The starting design was an antibody Fv directed at a virion structural protein from an unclassified Caudoviricetes phage. No binding was measured; every structure and effect described here came from computational prediction.

Target sequence: MFASIKEWFRNHVRTIRIAKLEEKHRKDVKAFLDKIDKWGLTVRKGRVVGNAKDISISNDARVELEVEYKTIVWEHQQALKAL

Starting design: VH: QVQLQQSGTELKKPGASVKISCKATGYYFEVYAMEWIKQRPGHGLEWIGEIQPYNGNTNYNENFKGKATFTANTSSNTVYMQLSSLTSEDSAVYYCARSDGFGTLEYWGQGTLVTVSA VL: DIVMTQSQKFMSTSVGDRVSVTCKASQNIGDDFAWYQEKPGQSPKTLIYSATTRASGVPDRFTGSASGTDFTLTITNVQSEDLAEYFCQQSDSDPDTFGGGTKLEIK

Computed backbone of the complex, before any changes:
Amino acid sequence: MFASIKEWFRNHVRTIRIAKLEEKHRKDVKAFLDKIDKWGLTVRKGRVVGNAKDISISNDARVELEVEYKTIVWEHQQALKAL
Amino acid sequence: QVQLQQSGTELKKPGASVKISCKATGYYFEVYAMEWIKQRPGHGLEWIGEIQPYNGNTNYNENFKGKATFTANTSSNTVYMQLSSLTSEDSAVYYCARSDGFGTLEYWGQGTLVTVSA
Amino acid sequence: DIVMTQSQKFMSTSVGDRVSVTCKASQNIGDDFAWYQEKPGQSPKTLIYSATTRASGVPDRFTGSASGTDFTLTITNVQSEDLAEYFCQQSDSDPDTFGGGTKLEIK
Repeated sequence: MFASIKEWFRNHVRTIRIAKLEEKHRKDVKAFLDKIDKWGLTVRKGRVVGNAKDISISNDARVELEVEYKTIVWEHQQALKAL
Repeated sequence: QVQLQQSGTELKKPGASVKISCKATGYYFEVYAMEWIKQRPGHGLEWIGEIQPYNGNTNYNENFKGKATFTANTSSNTVYMQLSSLTSEDSAVYYCARSDGFGTLEYWGQGTLVTVSA
Repeated sequence: DIVMTQSQKFMSTSVGDRVSVTCKASQNIGDDFAWYQEKPGQSPKTLIYSATTRASGVPDRFTGSASGTDFTLTITNVQSEDLAEYFCQQSDSDPDTFGGGTKLEIK
């Protein structure tokens, strides 16, 4: 078996695993965005903000949502690095 | 692998408009903001603004409101920036860059040179 | 707007040296700060984010540090490929703003 053929198979497996991680990440972020959209909220630069109008939400609840979002993104970055 | 491919060099007359495209290759286009950056030779970098493809929301630097307009096409993984009423001050290289979700510009396009000459 | 000041526009150094690029923010921005490298003929590349965290694939010889509103990019064992312009950026408050850049030349 040629070295280039072995390298092709390794790259193919890595490509598949990356695609699975990206699909999981997209689903996780979309589910989070869909959840907070129901309250008139979105995420911008890691911060939870109102869409067109400010929605009354406690600062503690807003921070909790921001941590949840940051965790989703951070865990995805770690999973990609581990490949 | 993430790549941002921008449209080619533009030569325009004052008063015209230009539309620059930025095509993302990858599978997470819609979940991160796309940023636009202006670079004039010798003048550094200016943030023009961003678009969130998930919801189409835009945020503009006040200095570029009325000048720049962002759109996104999620079916083609492409964002666009239109610059209107071009002047010599708009001659620059324009970058699209994908945010990491925390404000860092993680991946950059190759840049699009726009030249506006009378 | 938050002003990011890179007081040195040009720096000249030699392979193997240690060099520090500085950037000062006009107000407290916490760690919402990044360093970018722009090599000749290439688009910018992220070096450091969150003030001190090296981006993936960035050599250990690049180190970010912060003290109050003073931010420093330190390059040890400078290599010829480090010929570039270095920009700082804050993302704490809109609009995002960049330093004026520091061109590093290698003798």

Numbering is sequential along each chain, and binder residues are marked heavy or light. CDR-H1 lay along a target helix, where heavy Glu30 formed a salt bridge with Arg26. CDR-H2 reached target Leu33, Asp34, Thr42 and Asn51. In CDR-H3, heavy Gly101 hydrogen-bonded to the backbone of target Gly46, and heavy Phe102 rested against target Gly46, Lys70 and Val73. Heavy Glu50 and light Asp32, Asp94 and Asp96 paired with a basic stretch comprising target Arg44, Lys45 and Arg47.

Each candidate was compared with the parent sequence, the best design up to that point.

## Candidate 1

The light Asp96 to His variant was predicted to bind more weakly than the parent sequence. At this CDR-L3 position, a salt bridge with target Lys45 became a hydrogen bond. The light Ser91 backbone also gained a bond to Lys45, but this apparently did not make up for the lost charge pairing.

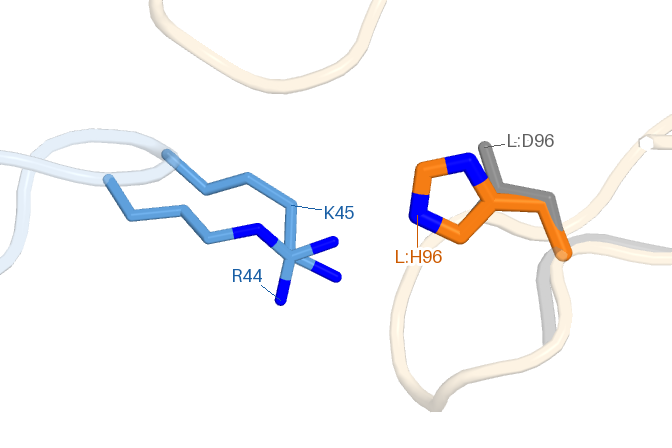
Light Asp96 to His near target Arg44 and Lys45, with the old binder laid onto the new pose, the old side chain gray, the new one orange and target residues blue. Throughout, dashed lines are the polar contacts of just the one model drawn; a bond that most other predictions lack is treated as absent in the text.

## Candidate 2

Changing heavy Gln52 to Arg would probably leave binding untouched, according to the model. In CDR-H2, glutamine had only grazed target Thr42, Val43 and Arg44, whereas arginine lay against target Leu33. Heavy Glu30 gained a salt bridge with target Lys30, and heavy Trp47 and Asn57 added packing, without net benefit. The substitution was not kept.

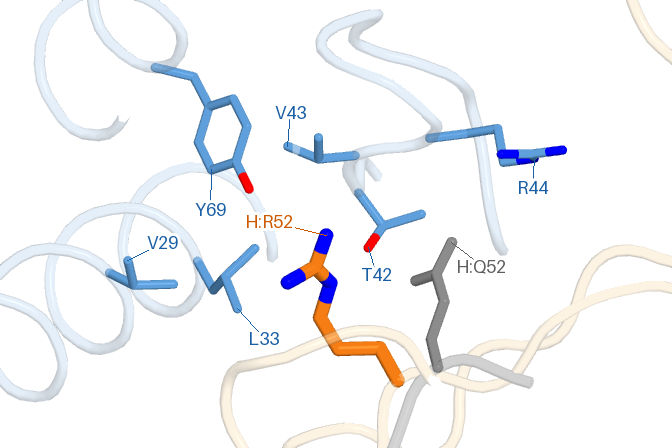
Heavy Gln52 to Arg, with target Leu33, Thr42, Val43 and Arg44.

## Candidate 3

Relative to the parent sequence, heavy Tyr32 to Ile made the predicted interaction neither stronger nor weaker. The CDR-H1 tyrosine had packed against and hydrogen-bonded to target His25, which isoleucine only brushed. Heavy Asn55 also lost its bond to target Thr42. These contacts seemed dispensable, and the parent sequence was retained.

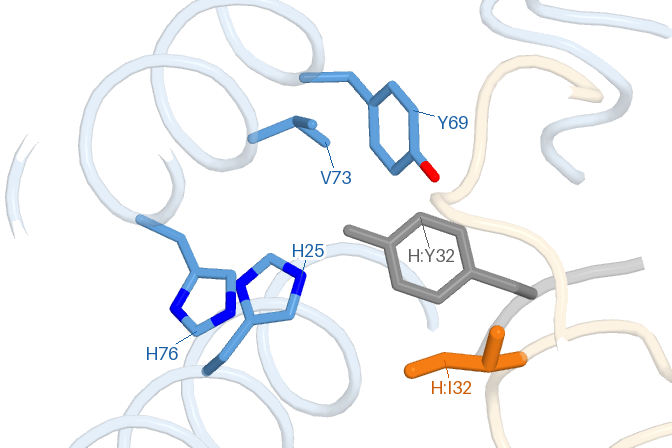
Heavy Tyr32 to Ile, with target His25, Tyr69, Val73 and His76.

## Candidate 4

Together, heavy Tyr27 to His, heavy Ser99 to Asp and light Ala55 to Asn increased the predicted affinity. In CDR-H1, heavy His27 settled against target Glu22, which tyrosine had scarcely reached. Heavy Asp99 brought a complementary charge to the fringe of target Lys45, while light position 55 in CDR-L2 made no lasting contact in either form. New hydrogen bonds joined heavy Gln52 to target Thr42 and the heavy Gly101 backbone to target Tyr69. No single substitution could be credited, and all three entered the parent sequence.

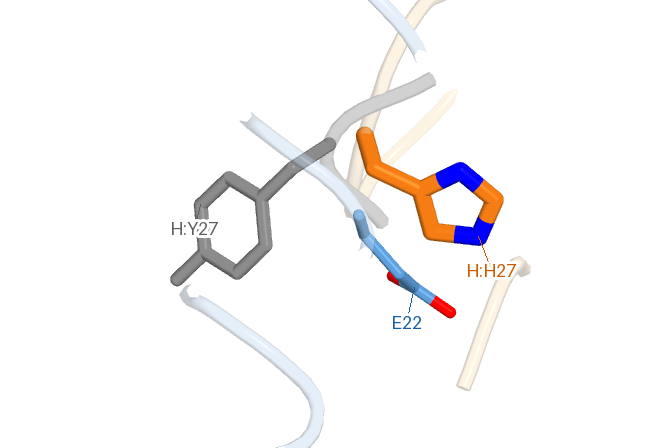
Heavy Tyr27 to His beside target Glu22.

## Candidate 5

The heavy Phe102 to Leu variant and the parent sequence were predicted to bind about equally. The ring had spanned target Gly46, Tyr69, Lys70 and Val73, while leucine retained only Val73. A smaller hydrophobic group apparently sufficed, but it was not adopted.

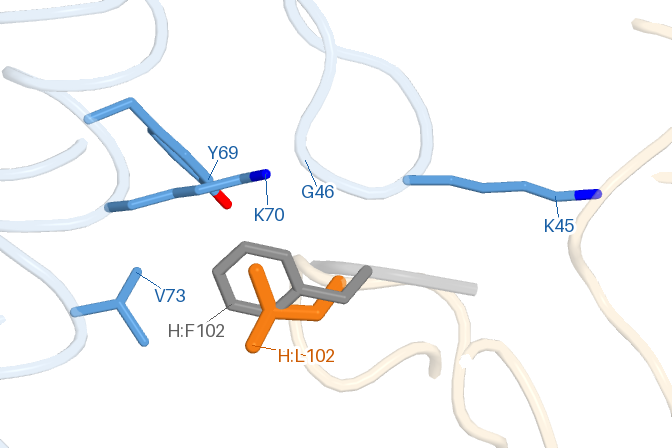
Heavy Phe102 to Leu, with target Gly46, Tyr69, Lys70 and Val73.

## Candidate 6

Replacing heavy Gly101 with Leu would be expected to compromise binding. The backbone bond with target Gly46 survived, while the one to target Tyr69 gave way to side-chain packing. This closely fitted part of CDR-H3 may have depended on the small size or backbone freedom of glycine, which was retained.

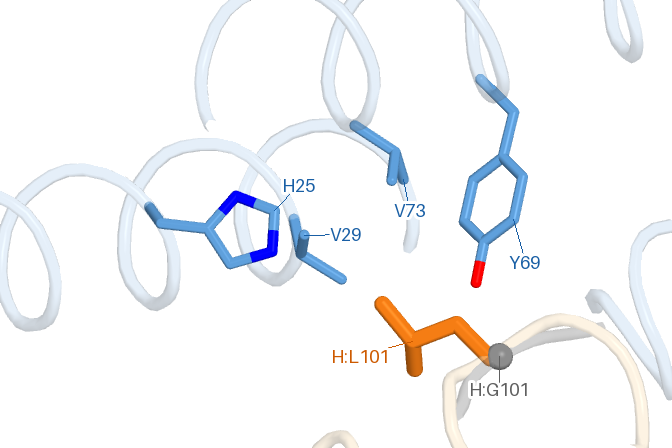
Heavy Gly101 to Leu, with target His25, Val29, Tyr69 and Val73.

## Candidate 7

Relative to the parent sequence, heavy Val31 to Asp, heavy Phe102 to Leu and light Asp96 to Ser made the predicted interaction far weaker. Heavy Asp31 placed a charge against the hydrophobic target Val29 and Leu33 and lost valine's contact with target Lys30. Light Ser96 could not maintain the salt bridge with target Lys45, and the bridge between heavy Glu30 and target Arg26 also disappeared.

Heavy Leu102 again kept only target Val73. Since it had been tolerated alone, the other substitutions were the likelier causes, although their shares could not be separated. The set was discarded.

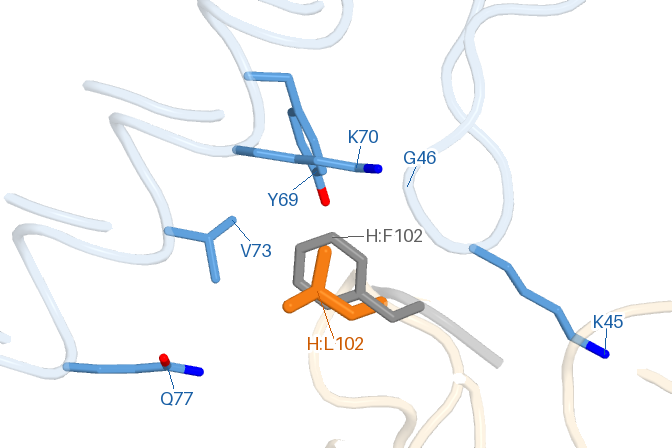
Heavy Phe102 to Leu, with target Gly46, Tyr69, Lys70 and Val73.

## Candidate 8

Heavy Phe102 to Met did not appreciably alter the computed affinity and was not kept. Methionine preserved packing with target Gly46, Tyr69 and Lys70 but released Val73, the contact leucine had held. The site therefore appeared to accept several hydrophobic shapes, with no need for an aromatic ring.

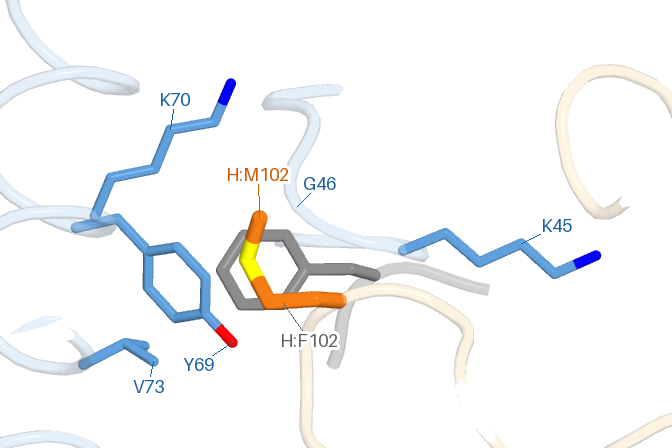
Heavy Phe102 to Met, with target Gly46, Tyr69, Lys70 and Val73.

## Candidate 9

The heavy Phe29 to Ile variant was predicted to bind more tightly and became the parent sequence. Neither side chain made lasting contact with the target, so the effect was probably indirect, perhaps through the shape of CDR-H1. Neighboring heavy Tyr28 gained packing and a hydrogen bond with target Glu23, and the light Ser91 backbone bonded to target Lys45. The gain came despite lost hydrogen bonds from heavy Tyr32, Gln52 and Gly101 to target His25, Thr42 and Tyr69, respectively.

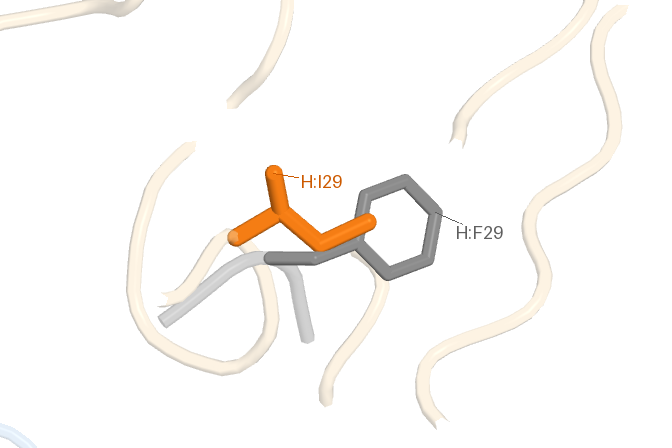
Heavy Phe29 to Ile, with no target residue close enough to be drawn.

## Candidate 10

If light Phe33 were changed to Leu, predicted binding would be essentially unaffected. This CDR-L1 position did not engage the target with either residue, and no contacts shifted elsewhere. The parent sequence stood.

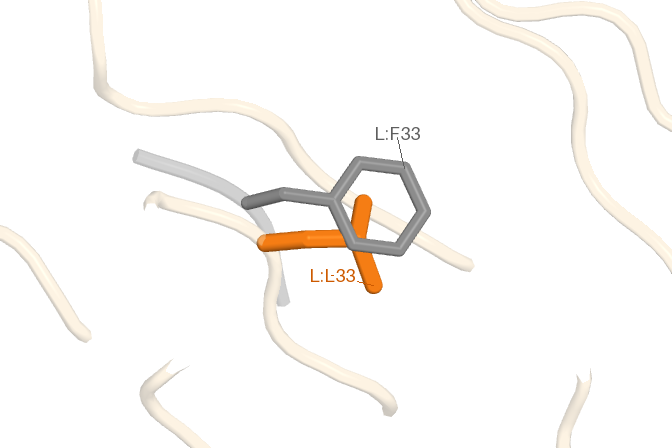
Light Phe33 to Leu, with no target residue near enough to show.

## Candidate 11

Relative to the parent sequence, heavy Asn59 to Asp left the modelled interaction about as strong. The CDR-H2 aspartate kept its packing against target Arg44 and added a salt bridge. Heavy Glu50 lost its packing with that arginine, while heavy Tyr32 gained packing with target His25. Arg44 already had acidic partners, which may explain why another added little. The substitution was not carried forward.

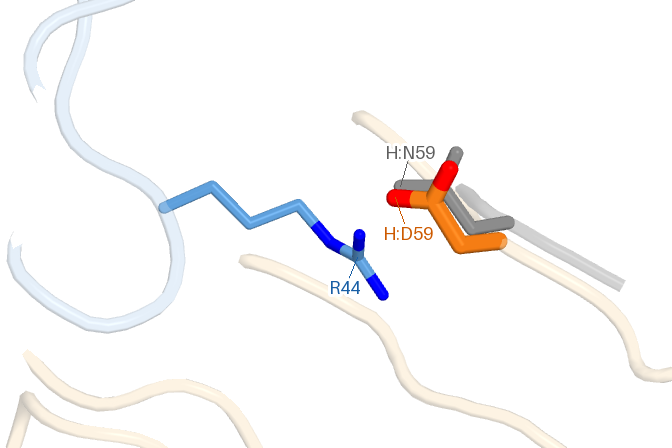
Heavy Asn59 to Asp beside target Arg44.

## Candidate 12

Combining heavy Tyr32 to Gln, light Ser91 to Leu and light Asp94 to Ala decreased the predicted affinity. Heavy position 32 made only marginal contact before and after. In CDR-L3, light Leu91 lost the backbone bond to target Lys45, and light Ala94 gave up the salt bridges with target Arg44 and Lys45. Heavy Asn59 also came away from Arg44. A looser hold on the basic stretch was a plausible cause, and none of the substitutions was kept.

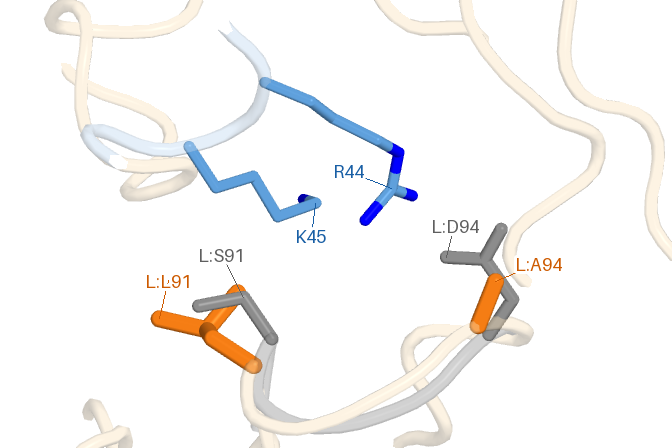
Light Asp94 to Ala and light Ser91 to Leu, with target Arg44 and Lys45.

## Candidate 13

The variant carrying heavy Gly26 to Asn, heavy Asp100 to Trp and heavy Gly103 to Asp was predicted to bind more weakly. Heavy Asn26, like the glycine, stayed at the margin of target Glu22. Heavy Trp100 lay against target Val73 and Gln77, and heavy Asp103 against target Lys45, where the original residues had made little contact.

Between them, however, heavy Gly101 lost its backbone bond with target Gly46, and heavy Phe102 withdrew from target Gly46 and Tyr69. The added bulk may have displaced CDR-H3, though no substitution was tested alone. The parent sequence was retained.

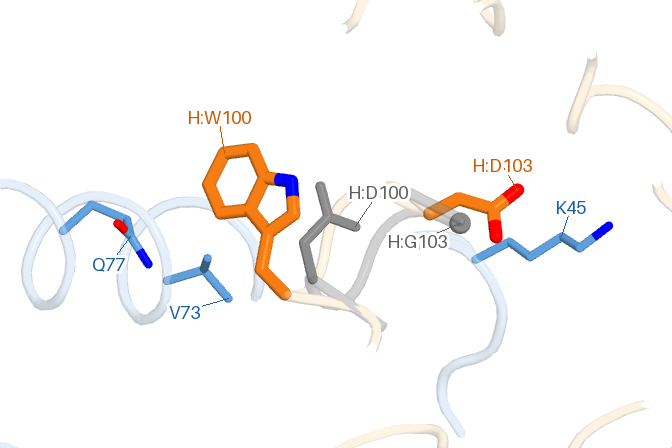
Heavy Asp100 to Trp and heavy Gly103 to Asp, with target Lys45, Val73 and Gln77.

## Candidate 14

Made alone, light Asp94 to Ala would be expected to impair binding, and it was rejected. The salt bridges with target Arg44 and Lys45 vanished, along with supporting contacts from heavy His27, heavy Asn59 and light Ser91. New bonds from light Asp32 to target Arg47 and from heavy Gln52 to the target Val43 backbone did not compensate. This substitution could thus account for at least part of the loss in candidate 12.

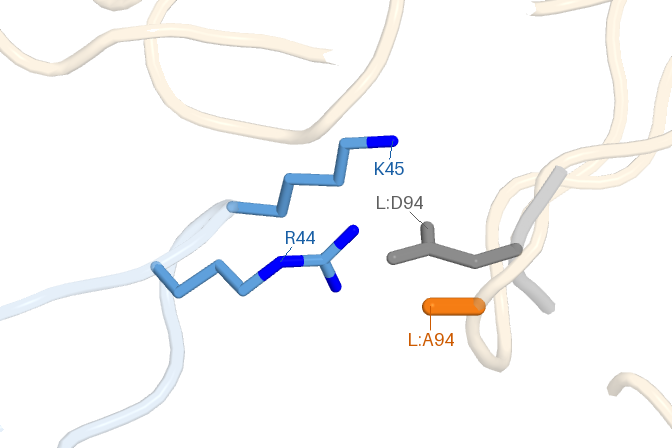
Light Asp94 to Ala, with target Arg44 and Lys45.

## Candidate 15

Relative to the parent sequence, heavy Glu30 to Asp strengthened the predicted interaction, and it was carried forward. Aspartate kept the salt bridge with target Arg26 but no longer lay against target Lys30, and heavy Tyr28 lost its bond to target Glu23. Meanwhile, heavy Val31, Tyr32 and Tyr54 gained packing with target Leu33, His25 and Asp37, respectively. The shorter acid may have let the loops sit closer to the helix.

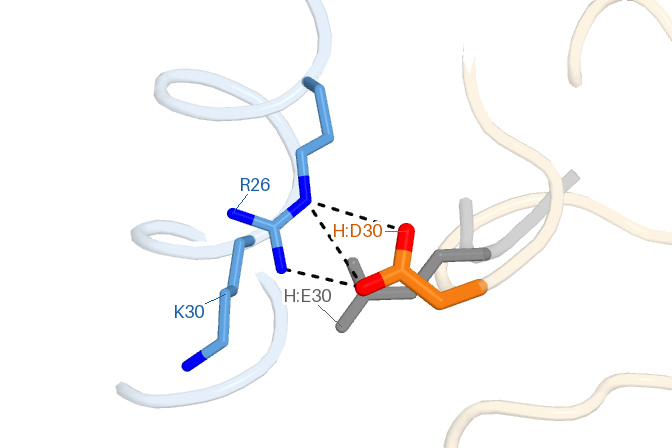
Heavy Glu30 to Asp, with target Arg26 and Lys30.

## Candidate 16

Heavy Tyr28 to Val did not noticeably change the computed affinity and was not adopted. Tyrosine had covered target Glu22, Glu23 and Arg26, whereas valine reached only Arg26. Heavy His27 and light Ser91 lost their contacts with target Glu22 and Lys45, respectively. Heavy Glu106 also ceased to sit near the like-charged Glu22, which may have offset these losses.

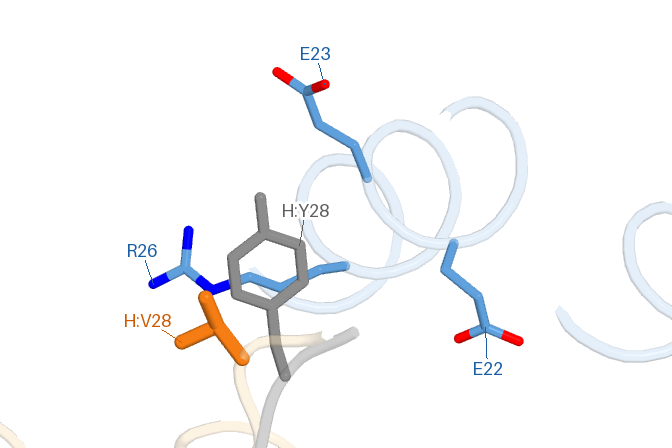
Heavy Tyr28 to Val, with target Glu22, Glu23 and Arg26.

## Candidate 17

The light Ser91 to Lys variant was predicted to bind more weakly and was not kept. The backbone bond to target Lys45 disappeared, as did the packing that heavy Val31, Tyr32 and Tyr54 had gained in candidate 15, although heavy Gly101 bonded to target Tyr69 again. Losing the Lys45 bond had been tolerated in candidate 16, so a long, positive side chain near a target lysine was the likelier problem.

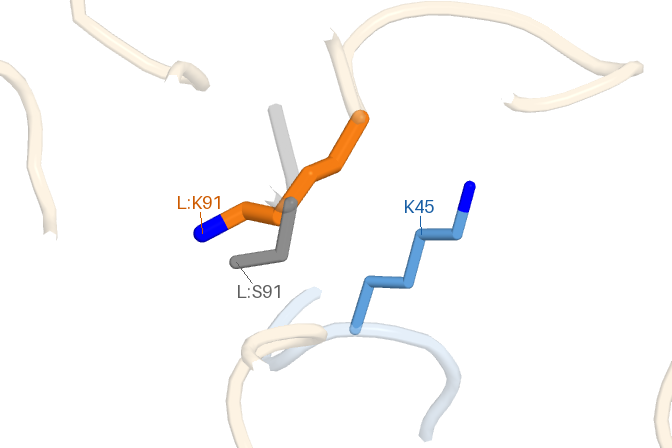
Light Ser91 to Lys beside target Lys45.

## Final design and target preferences

Candidate 15 was the best design, with a confidently modelled interface and predicted binding far stronger than at the start. It carried heavy Tyr27 to His, Phe29 to Ile, Glu30 to Asp and Ser99 to Asp, together with light Ala55 to Asn.

Final design: VH: QVQLQQSGTELKKPGASVKISCKATGHYIDVYAMEWIKQRPGHGLEWIGEIQPYNGNTNYNENFKGKATFTANTSSNTVYMQLSSLTSEDSAVYYCARDDGFGTLEYWGQGTLVTVSA VL: DIVMTQSQKFMSTSVGDRVSVTCKASQNIGDDFAWYQEKPGQSPKTLIYSATTRNSGVPDRFTGSASGTDFTLTITNVQSEDLAEYFCQQSDSDPDTFGGGTKLEIK

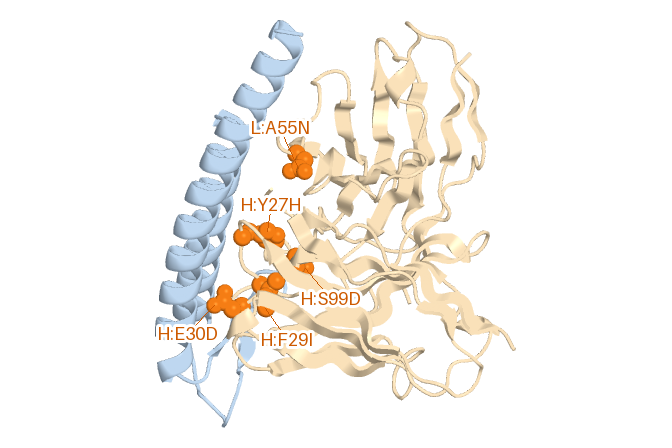
The whole final complex, with the target pale blue, the binder pale orange and side chains that differ from the start as orange spheres.

The predictions favored acidic partners for target Arg44 and Lys45, particularly aspartates at light 94 and 96. Heavy Glu50 also paired with Arg44, and a further acid at heavy 59 added nothing. Along the target helix, they favored a short acid at heavy 30 facing Arg26, supported by isoleucine at heavy 29. Heavy Val31 suited the hydrophobic target Val29 and Leu33, though it was never varied alone. Near target Gly46 and Val73, they favored glycine at heavy 101 beside a hydrophobic residue at heavy 102, where Phe, Leu and Met served about equally. The aromatic rings at heavy 28 and 32 appeared replaceable.

The changes to avoid, on these predictions, were removing the CDR-L3 acids, placing a long basic side chain at light 91, and adding bulk at heavy 101 or, less certainly, at heavy 100 and 103.